Designing a minibinder against a putative colanic acid biosynthesis acetyltransferase

A lysine stands out at one end of a largely hydrophobic, helical patch on the target, a putative colanic acid biosynthesis acetyltransferase from Verrucomicrobiota. The binder is a 66-residue protein with two helices joined by a loop. Nothing here comes from experiment: every structure and every outcome is computed.

Target sequence: MKEPQHDSFQINLAECRTDWPASTKLKRGLWQCLCKPVYRLIPFRLSGIRIAILRVFGARIGHHCNIQKRVDILMPWNLEMGDYVALAHDTVLLNFARIRIESMSVVSQHSHLCTGSHDTSDPHFKLIYEPITIEAESWIASGAFVGPGVRIGRGCVIAARSVVTKDQPAWSICGGHPCKKLKERIVNNS

Starting binder: SEEEEFEELKKDVEEDMKELAEIVDKMDDYDFDDPELSDEAKELLSKFMKKAEKIMKKINDFEKKQ

Predicted complex (target, then binder):
Amino acid sequence: MKEPQHDSFQINLAECRTDWPASTKLKRGLWQCLCKPVYRLIPFRLSGIRIAILRVFGARIGHHCNIQKRVDILMPWNLEMGDYVALAHDTVLLNFARIRIESMSVVSQHSHLCTGSHDTSDPHFKLIYEPITIEAESWIASGAFVGPGVRIGRGCVIAARSVVTKDQPAWSICGGHPCKKLKERIVNNS
Amino acid sequence: SEEEEFEELKKDVEEDMKELAEIVDKMDDYDFDDPELSDEAKELLSKFMKKAEKIMKKINDFEKKQ
Repeated sequence: MKEPQHDSFQINLAECRTDWPASTKLKRGLWQCLCKPVYRLIPFRLSGIRIAILRVFGARIGHHCNIQKRVDILMPWNLEMGDYVALAHDTVLLNFARIRIESMSVVSQHSHLCTGSHDTSDPHFKLIYEPITIEAESWIASGAFVGPGVRIGRGCVIAARSVVTKDQPAWSICGGHPCKKLKERIVNNS
Repeated sequence: SEEEEFEELKKDVEEDMKELAEIVDKMDDYDFDDPELSDEAKELLSKFMKKAEKIMKKINDFEKKQ
């Protein structure tokens, strides 16, 4: 009884709102509650069926892609993948906005690609979204985090467990927290 | 109105989702880890895909009109 609750707070989560269209909320309900459980039942050996389910939900996925078990995709209709793209097991795509993964790219296990954040200055904790682009021939190594609005340049390697919150240059090996270029990526001619 | 159109869509989609839920419930009877996927399991998966596609088309068509 001694503390006026809302008078002493500068952050008011009760006023936190999302501005998603009602149709988007309906698609999220359909995917999350009914169809994602089926998608998760499909074993690794049937990767083509997993991809077909995602395409029904609007994902644009090229040829010769591989999506392993327990790859969690928030909104399949916001996913674009080129040809020969691999998503390893237990990756998480929080694609409130578009995630585009271009051809010949690999996202290794346990990595998180997150297009969403919150405005830290907003007393109502406003959600913000910005797309992620992983350009062709890139490799996101195990356990990396890629944040909203980041572009990973063509041929870039993101070292394991890196935290990537800014664009990374092409044909580079990058790593760390914060993630930065460590050296050039050299591909052998064999 | 736009609100009335969405409520009509929502009602239609919710009815389809009930039918989809029945298909999903039946799929729990099958072991999709079995290397030999039975004809019955394949048929259920096909029905699931067709129904889900129908629902998504309705929602997407509504979005195009907006």

That lysine is the target's Lys27, and the binder's Glu63 begins in a salt bridge with it. The binder's helices lie along the target's Leu26, Leu30, Leu34, Val38, Ile53 and Phe57, while its loop meets a target loop bearing Arg45. Each variant is made from the best design so far and compared with it.

1. Would swapping methionine 56 to lysine be predicted to weaken binding? Yes, and by a wide margin. Met56, in the binder's second helix, nestles against the target's Lys27, Leu30 and Phe57, whereas the lysine variant has no reliable modelled placement. A positive charge probably suits neither these greasy surroundings nor the neighbouring target lysine. Methionine stays.

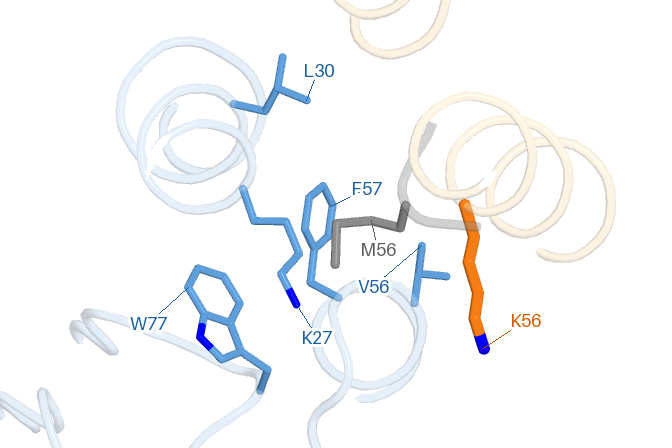
Methionine 56 to lysine beside the target's Lys27, Leu30, Val56, Phe57 and Trp77, with the old side chain gray, the new one orange and target residues blue. Here and below, any dashes link polar atoms that lie close in one sampled model; some don't hold up in repeat predictions, and the text doesn't count them.

2. Someone claims that swapping alanine 21 to methionine makes a better binder; do the predictions agree? They disagree, for it comes out far worse. Ala21, in the binder's first helix, only grazes the target's Leu34, and with methionine no trustworthy complex emerges. A light contact need not mean spare room, and the longer side chain may crowd the interface. The swap is dropped.

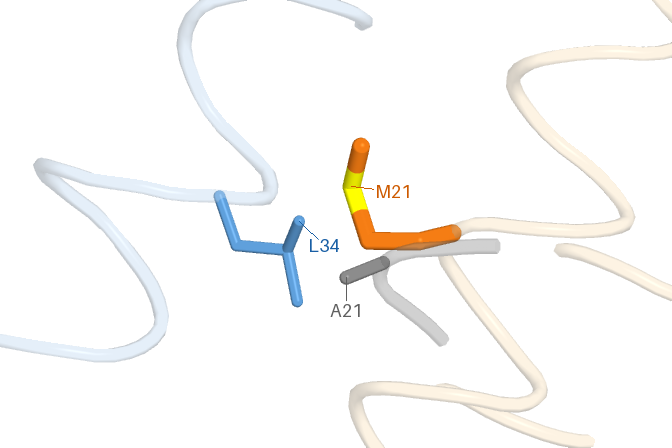
Alanine 21 to methionine next to the target's Leu34.

3. Does swapping phenylalanine 6 to tyrosine help or hurt? It hurts predicted binding badly. Either ring, early in the binder's first helix, rests on the target's Ala22 and Leu26. The binder's Asn60 gains a hydrogen bond to the target's Lys27, but its Val13 leaves Leu26 and its Asp33 loses a salt bridge to Lys69. The added hydroxyl may sit poorly in this nonpolar spot, though the contacts hardly explain so large a drop. Phenylalanine remains.

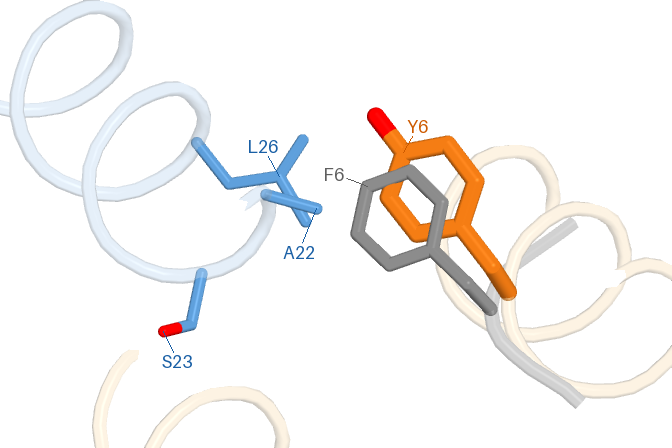
Phenylalanine 6 to tyrosine with the target's Ala22, Ser23 and Leu26.

4. Before ordering a variant that swaps isoleucine 59 to valine, should you expect better or worse binding? Much worse, according to the prediction. Ile59, in the binder's second helix, covers the target's Leu26 and Lys27. Valine touches Ser23 and Lys27 instead, and the binder's Asp33 again parts from the target's Lys69. One carbon shorter, valine may fill this space too poorly, and isoleucine is retained.

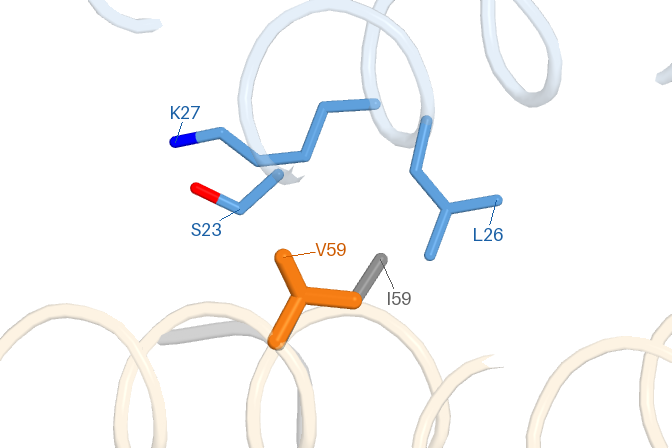
Isoleucine 59 to valine near the target's Ser23, Leu26 and Lys27.

5. Does swapping glutamate 63 to phenylalanine raise, lower or preserve binding? It lowers predicted binding sharply. Near the end of the binder's second helix, Glu63 lies against the target's Ser23, hydrogen-bonds to it and pairs with Lys27. Phenylalanine can form neither polar bond, which plausibly explains why the variant has no dependable position on the target. Glutamate stays.

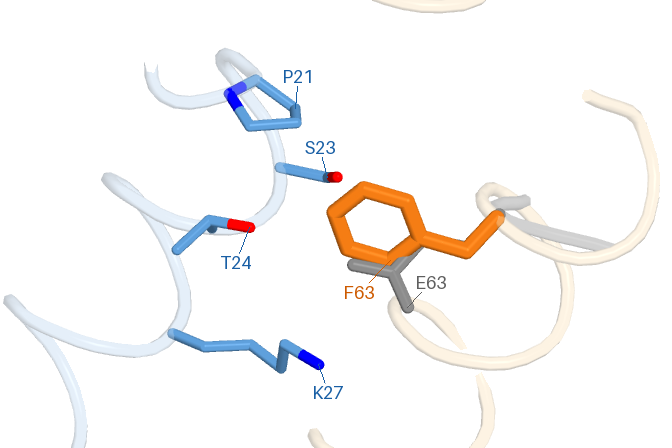
Glutamate 63 to phenylalanine, laid onto the earlier design's pose, with the target's Pro21, Ser23, Thr24 and Lys27.

6. Would swapping leucine 37 to isoleucine make the binder better? Probably yes, as predicted binding improves. Leu37, in the binder's loop, brushes the target's Leu46, and isoleucine brushes both Arg45 and Leu46. Such faint contacts explain little, although branching closer to the backbone might steady the loop. This variant becomes the best design so far.

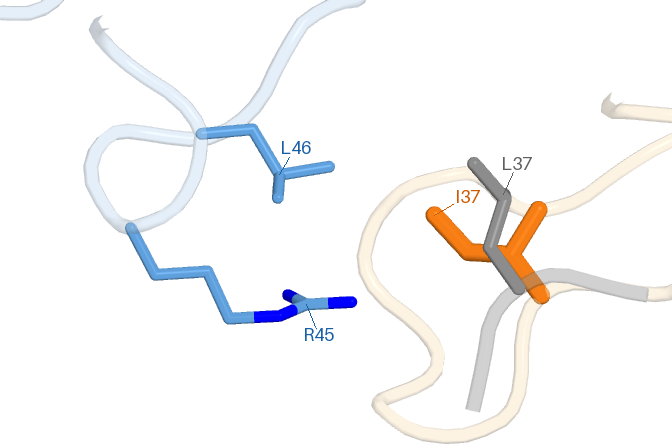
Leucine 37 to isoleucine beside the target's Arg45 and Leu46.

7. Would swapping valine 13 to isoleucine be expected to weaken binding? No, the variant is predicted to bind better. In the binder's first helix, Val13 sits against the target's Leu26, which isoleucine touches only lightly. The binder's Val24 picks up the target's Leu34, while its Met17 loses Leu34 and its Ile55 loses Leu30. These shifts do not account for the gain, but isoleucine generally suits a helix better than valine does. Ile13 is carried forward.

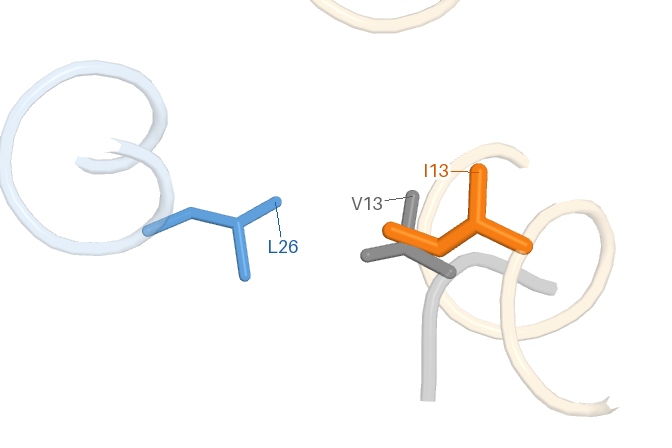
Valine 13 to isoleucine next to the target's Leu26.

8. Is it fair to claim that swapping leucine 45 to isoleucine improves the binder? No, the two are predicted to be about equal. This residue in the binder's second helix trades the target's Ile49 for Ile42. In the binder's loop, Ile37 gains the target's Pro43, and Asp34 loses a backbone hydrogen bond to Arg45. One hydrophobic contact seems to stand in for another, and leucine is kept.

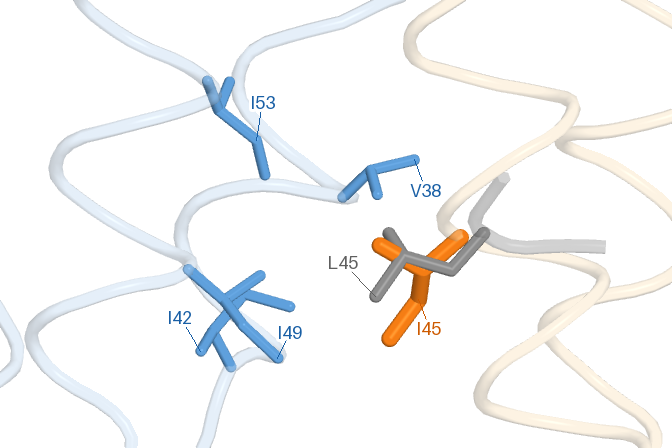
Leucine 45 to isoleucine among the target's Val38, Ile42, Ile49 and Ile53.

9. Does swapping proline 35 to tryptophan together with glutamate 36 to tyrosine help or hurt? The pair helps predicted binding. Both lie in the binder's loop. Pro35 only skims the target's Arg45, whereas tryptophan rests against it, as broad aromatic rings often do with arginine. Position 36 has no lasting target contact before or after. The binder's Asp34 now leans on Arg45 and exchanges its earlier backbone hydrogen bond for one to that arginine's backbone, while Asp33 loses its salt bridge to the target's Lys69. Neither swap is tested alone, so they share the credit, and both are kept.

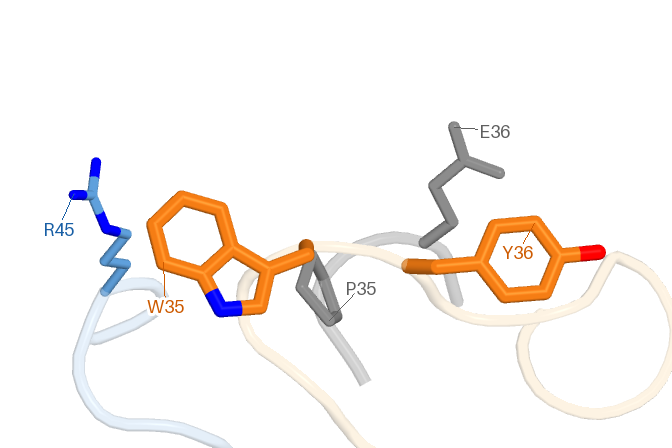
Proline 35 to tryptophan and glutamate 36 to tyrosine, with the target's Arg45.

10. If you ordered a variant that swaps glutamate 63 to tyrosine, should you expect better or worse binding? Far worse, the prediction says. Tyrosine lies against the target's Ala22 and Ser23 but gives up the hydrogen bond to Ser23 and the salt bridge to Lys27. Hydrophobic contacts elsewhere are both gained and lost. As with phenylalanine, a ring appears to be a poor replacement for the negative charge, so Glu63 remains in the binder.

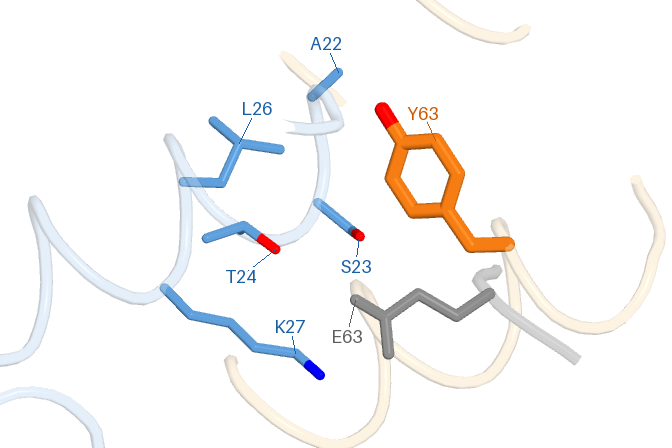
Glutamate 63 to tyrosine with the target's Ala22, Ser23, Thr24, Leu26 and Lys27.

11. Does swapping aspartate 25 to asparagine along with isoleucine 59 to phenylalanine raise, lower or preserve binding? It roughly preserves predicted binding. Position 25, in the binder's first helix, has no persistent target contact either way, and Phe59 covers the target's Leu26 and Lys27 as isoleucine does. The binder's Met56 moves from the target's Leu30 to Val56, and its Glu63 lets go of Ser23 but keeps the salt bridge. A larger hydrophobic residue seems to fit at 59, at least in this pairing. Neither swap is adopted.

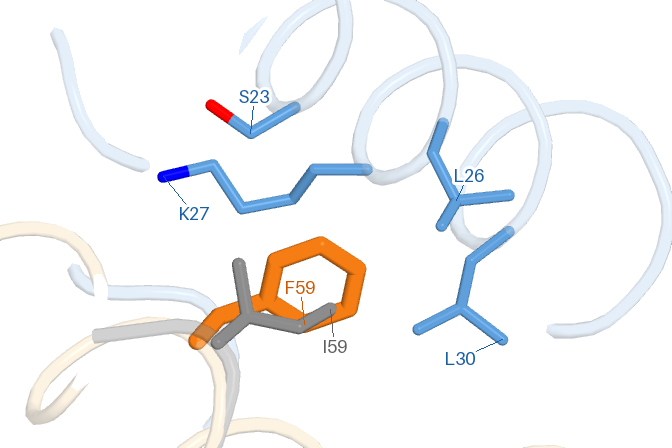
Isoleucine 59 to phenylalanine near the target's Ser23, Leu26, Lys27 and Leu30.

12. Would swapping leucine 20 to isoleucine make the binder better? Probably not, since predicted binding looks unchanged. Leu20, in the binder's first helix, presses on the target's Leu34, while isoleucine merely grazes Leu34 and Cys35. The binder's Val24 also loses Leu34, but its Ile55 regains the target's Leu30, which may compensate. Leucine stays.

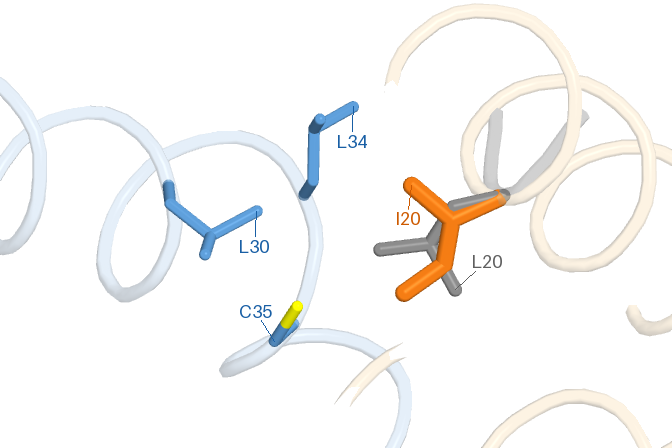
Leucine 20 to isoleucine beside the target's Leu30, Leu34 and Cys35.

13. Would swapping isoleucine 59 to aspartate be predicted to weaken binding? Yes, severely. Isoleucine's contacts with the target's Leu26 and Lys27 give way to a complex that cannot be modelled with confidence. An acid near a lysine may look attractive, but this position probably needs nonpolar bulk against the leucine and the lysine's carbon chain. The swap is discarded.

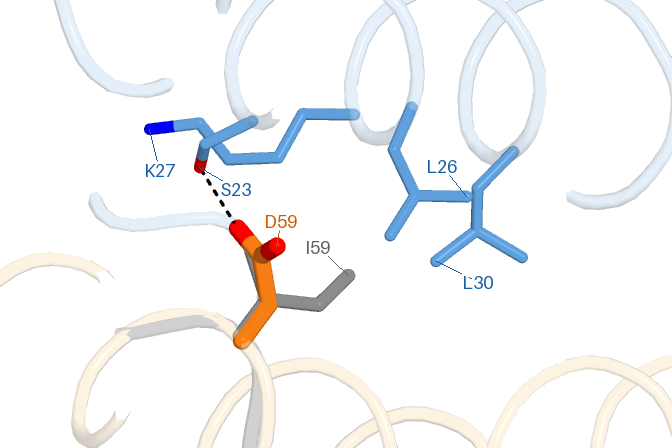
Isoleucine 59 to aspartate with the target's Ser23, Leu26, Lys27 and Leu30.

14. Do the predictions back a claim that swapping glutamate 53 to arginine plus isoleucine 59 to tyrosine gives a better binder? They do not; it is about equal. In the binder's second helix, Arg53 settles against the target's Val56, which glutamate only brushes. Tyr59 leaves the target's Leu26, keeps Lys27, and both touches Ser23 and hydrogen-bonds to its backbone. The binder's Met56 shifts from Leu30 to Val56, its Val24 loses Leu34 and its Ala52 loses Phe57. Gains and losses may cancel, with the ring supplying bulk that valine and aspartate lack. Neither swap is kept.

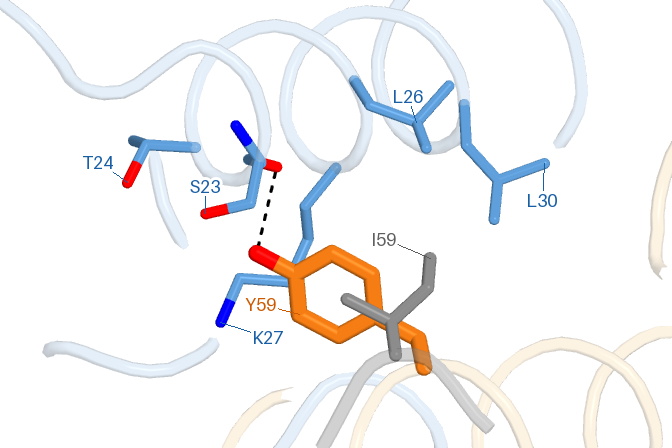
Isoleucine 59 to tyrosine with the target's Ser23, Thr24, Leu26, Lys27 and Leu30.

15. Does swapping aspartate 33 to tyrosine help or hurt? It hurts predicted binding. Asp33, in the binder's loop, lightly touches the target's Pro43, and tyrosine finds no stable partner. Next door, the binder's Asp34 loses both its close contact and its hydrogen bond with the target's Arg45, suggesting that Asp33 helps hold the loop in shape. Aspartate stays.

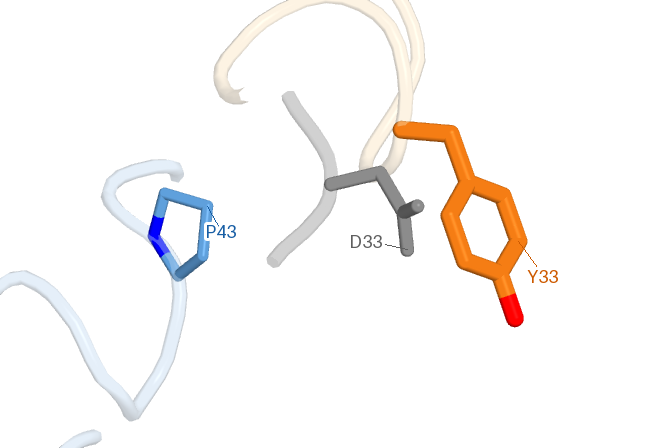
Aspartate 33 to tyrosine near the target's Pro43.

The best design overall is variant 9, which carries Ile13, Trp35, Tyr36 and Ile37. It is predicted to bind far better than the starting design, and its interface is modelled with confidence.

Final binder: SEEEEFEELKKDIEEDMKELAEIVDKMDDYDFDDWYISDEAKELLSKFMKKAEKIMKKINDFEKKQ

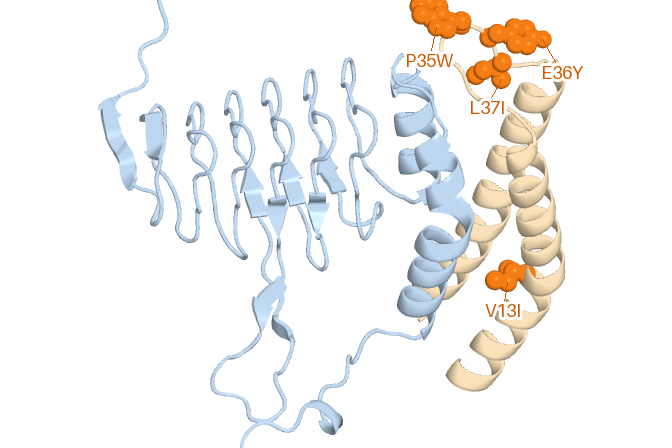
The whole final complex, with the target pale blue, the binder pale orange and side chains that differ from the start as orange spheres.

Against this target, the predictions favor a hydrophobic face with polar contacts at both ends. The binder's Phe6, Ile13, Met17, Leu20 and Val24 follow the target's Leu26, Leu30, Leu34 and Val38, while its Leu45, Phe48, Met49 and Met56 cover the area around Ile49, Ile53 and Phe57. Binder position 59 appears to need at least isoleucine's bulk, with rings tolerated in the pairs tried, and leucine and isoleucine serve about equally at 20 and 45. At one end, the predictions favor glutamate at 63 facing the target's Lys27. At the other, they favor a binder loop with Asp33, Asp34, Ile37 and the Trp35 and Tyr36 pair, near the target's Arg45. They weigh against lysine at binder position 56, valine or aspartate at 59, methionine at 21, tyrosine at 6 or 33, and an aromatic ring at 63.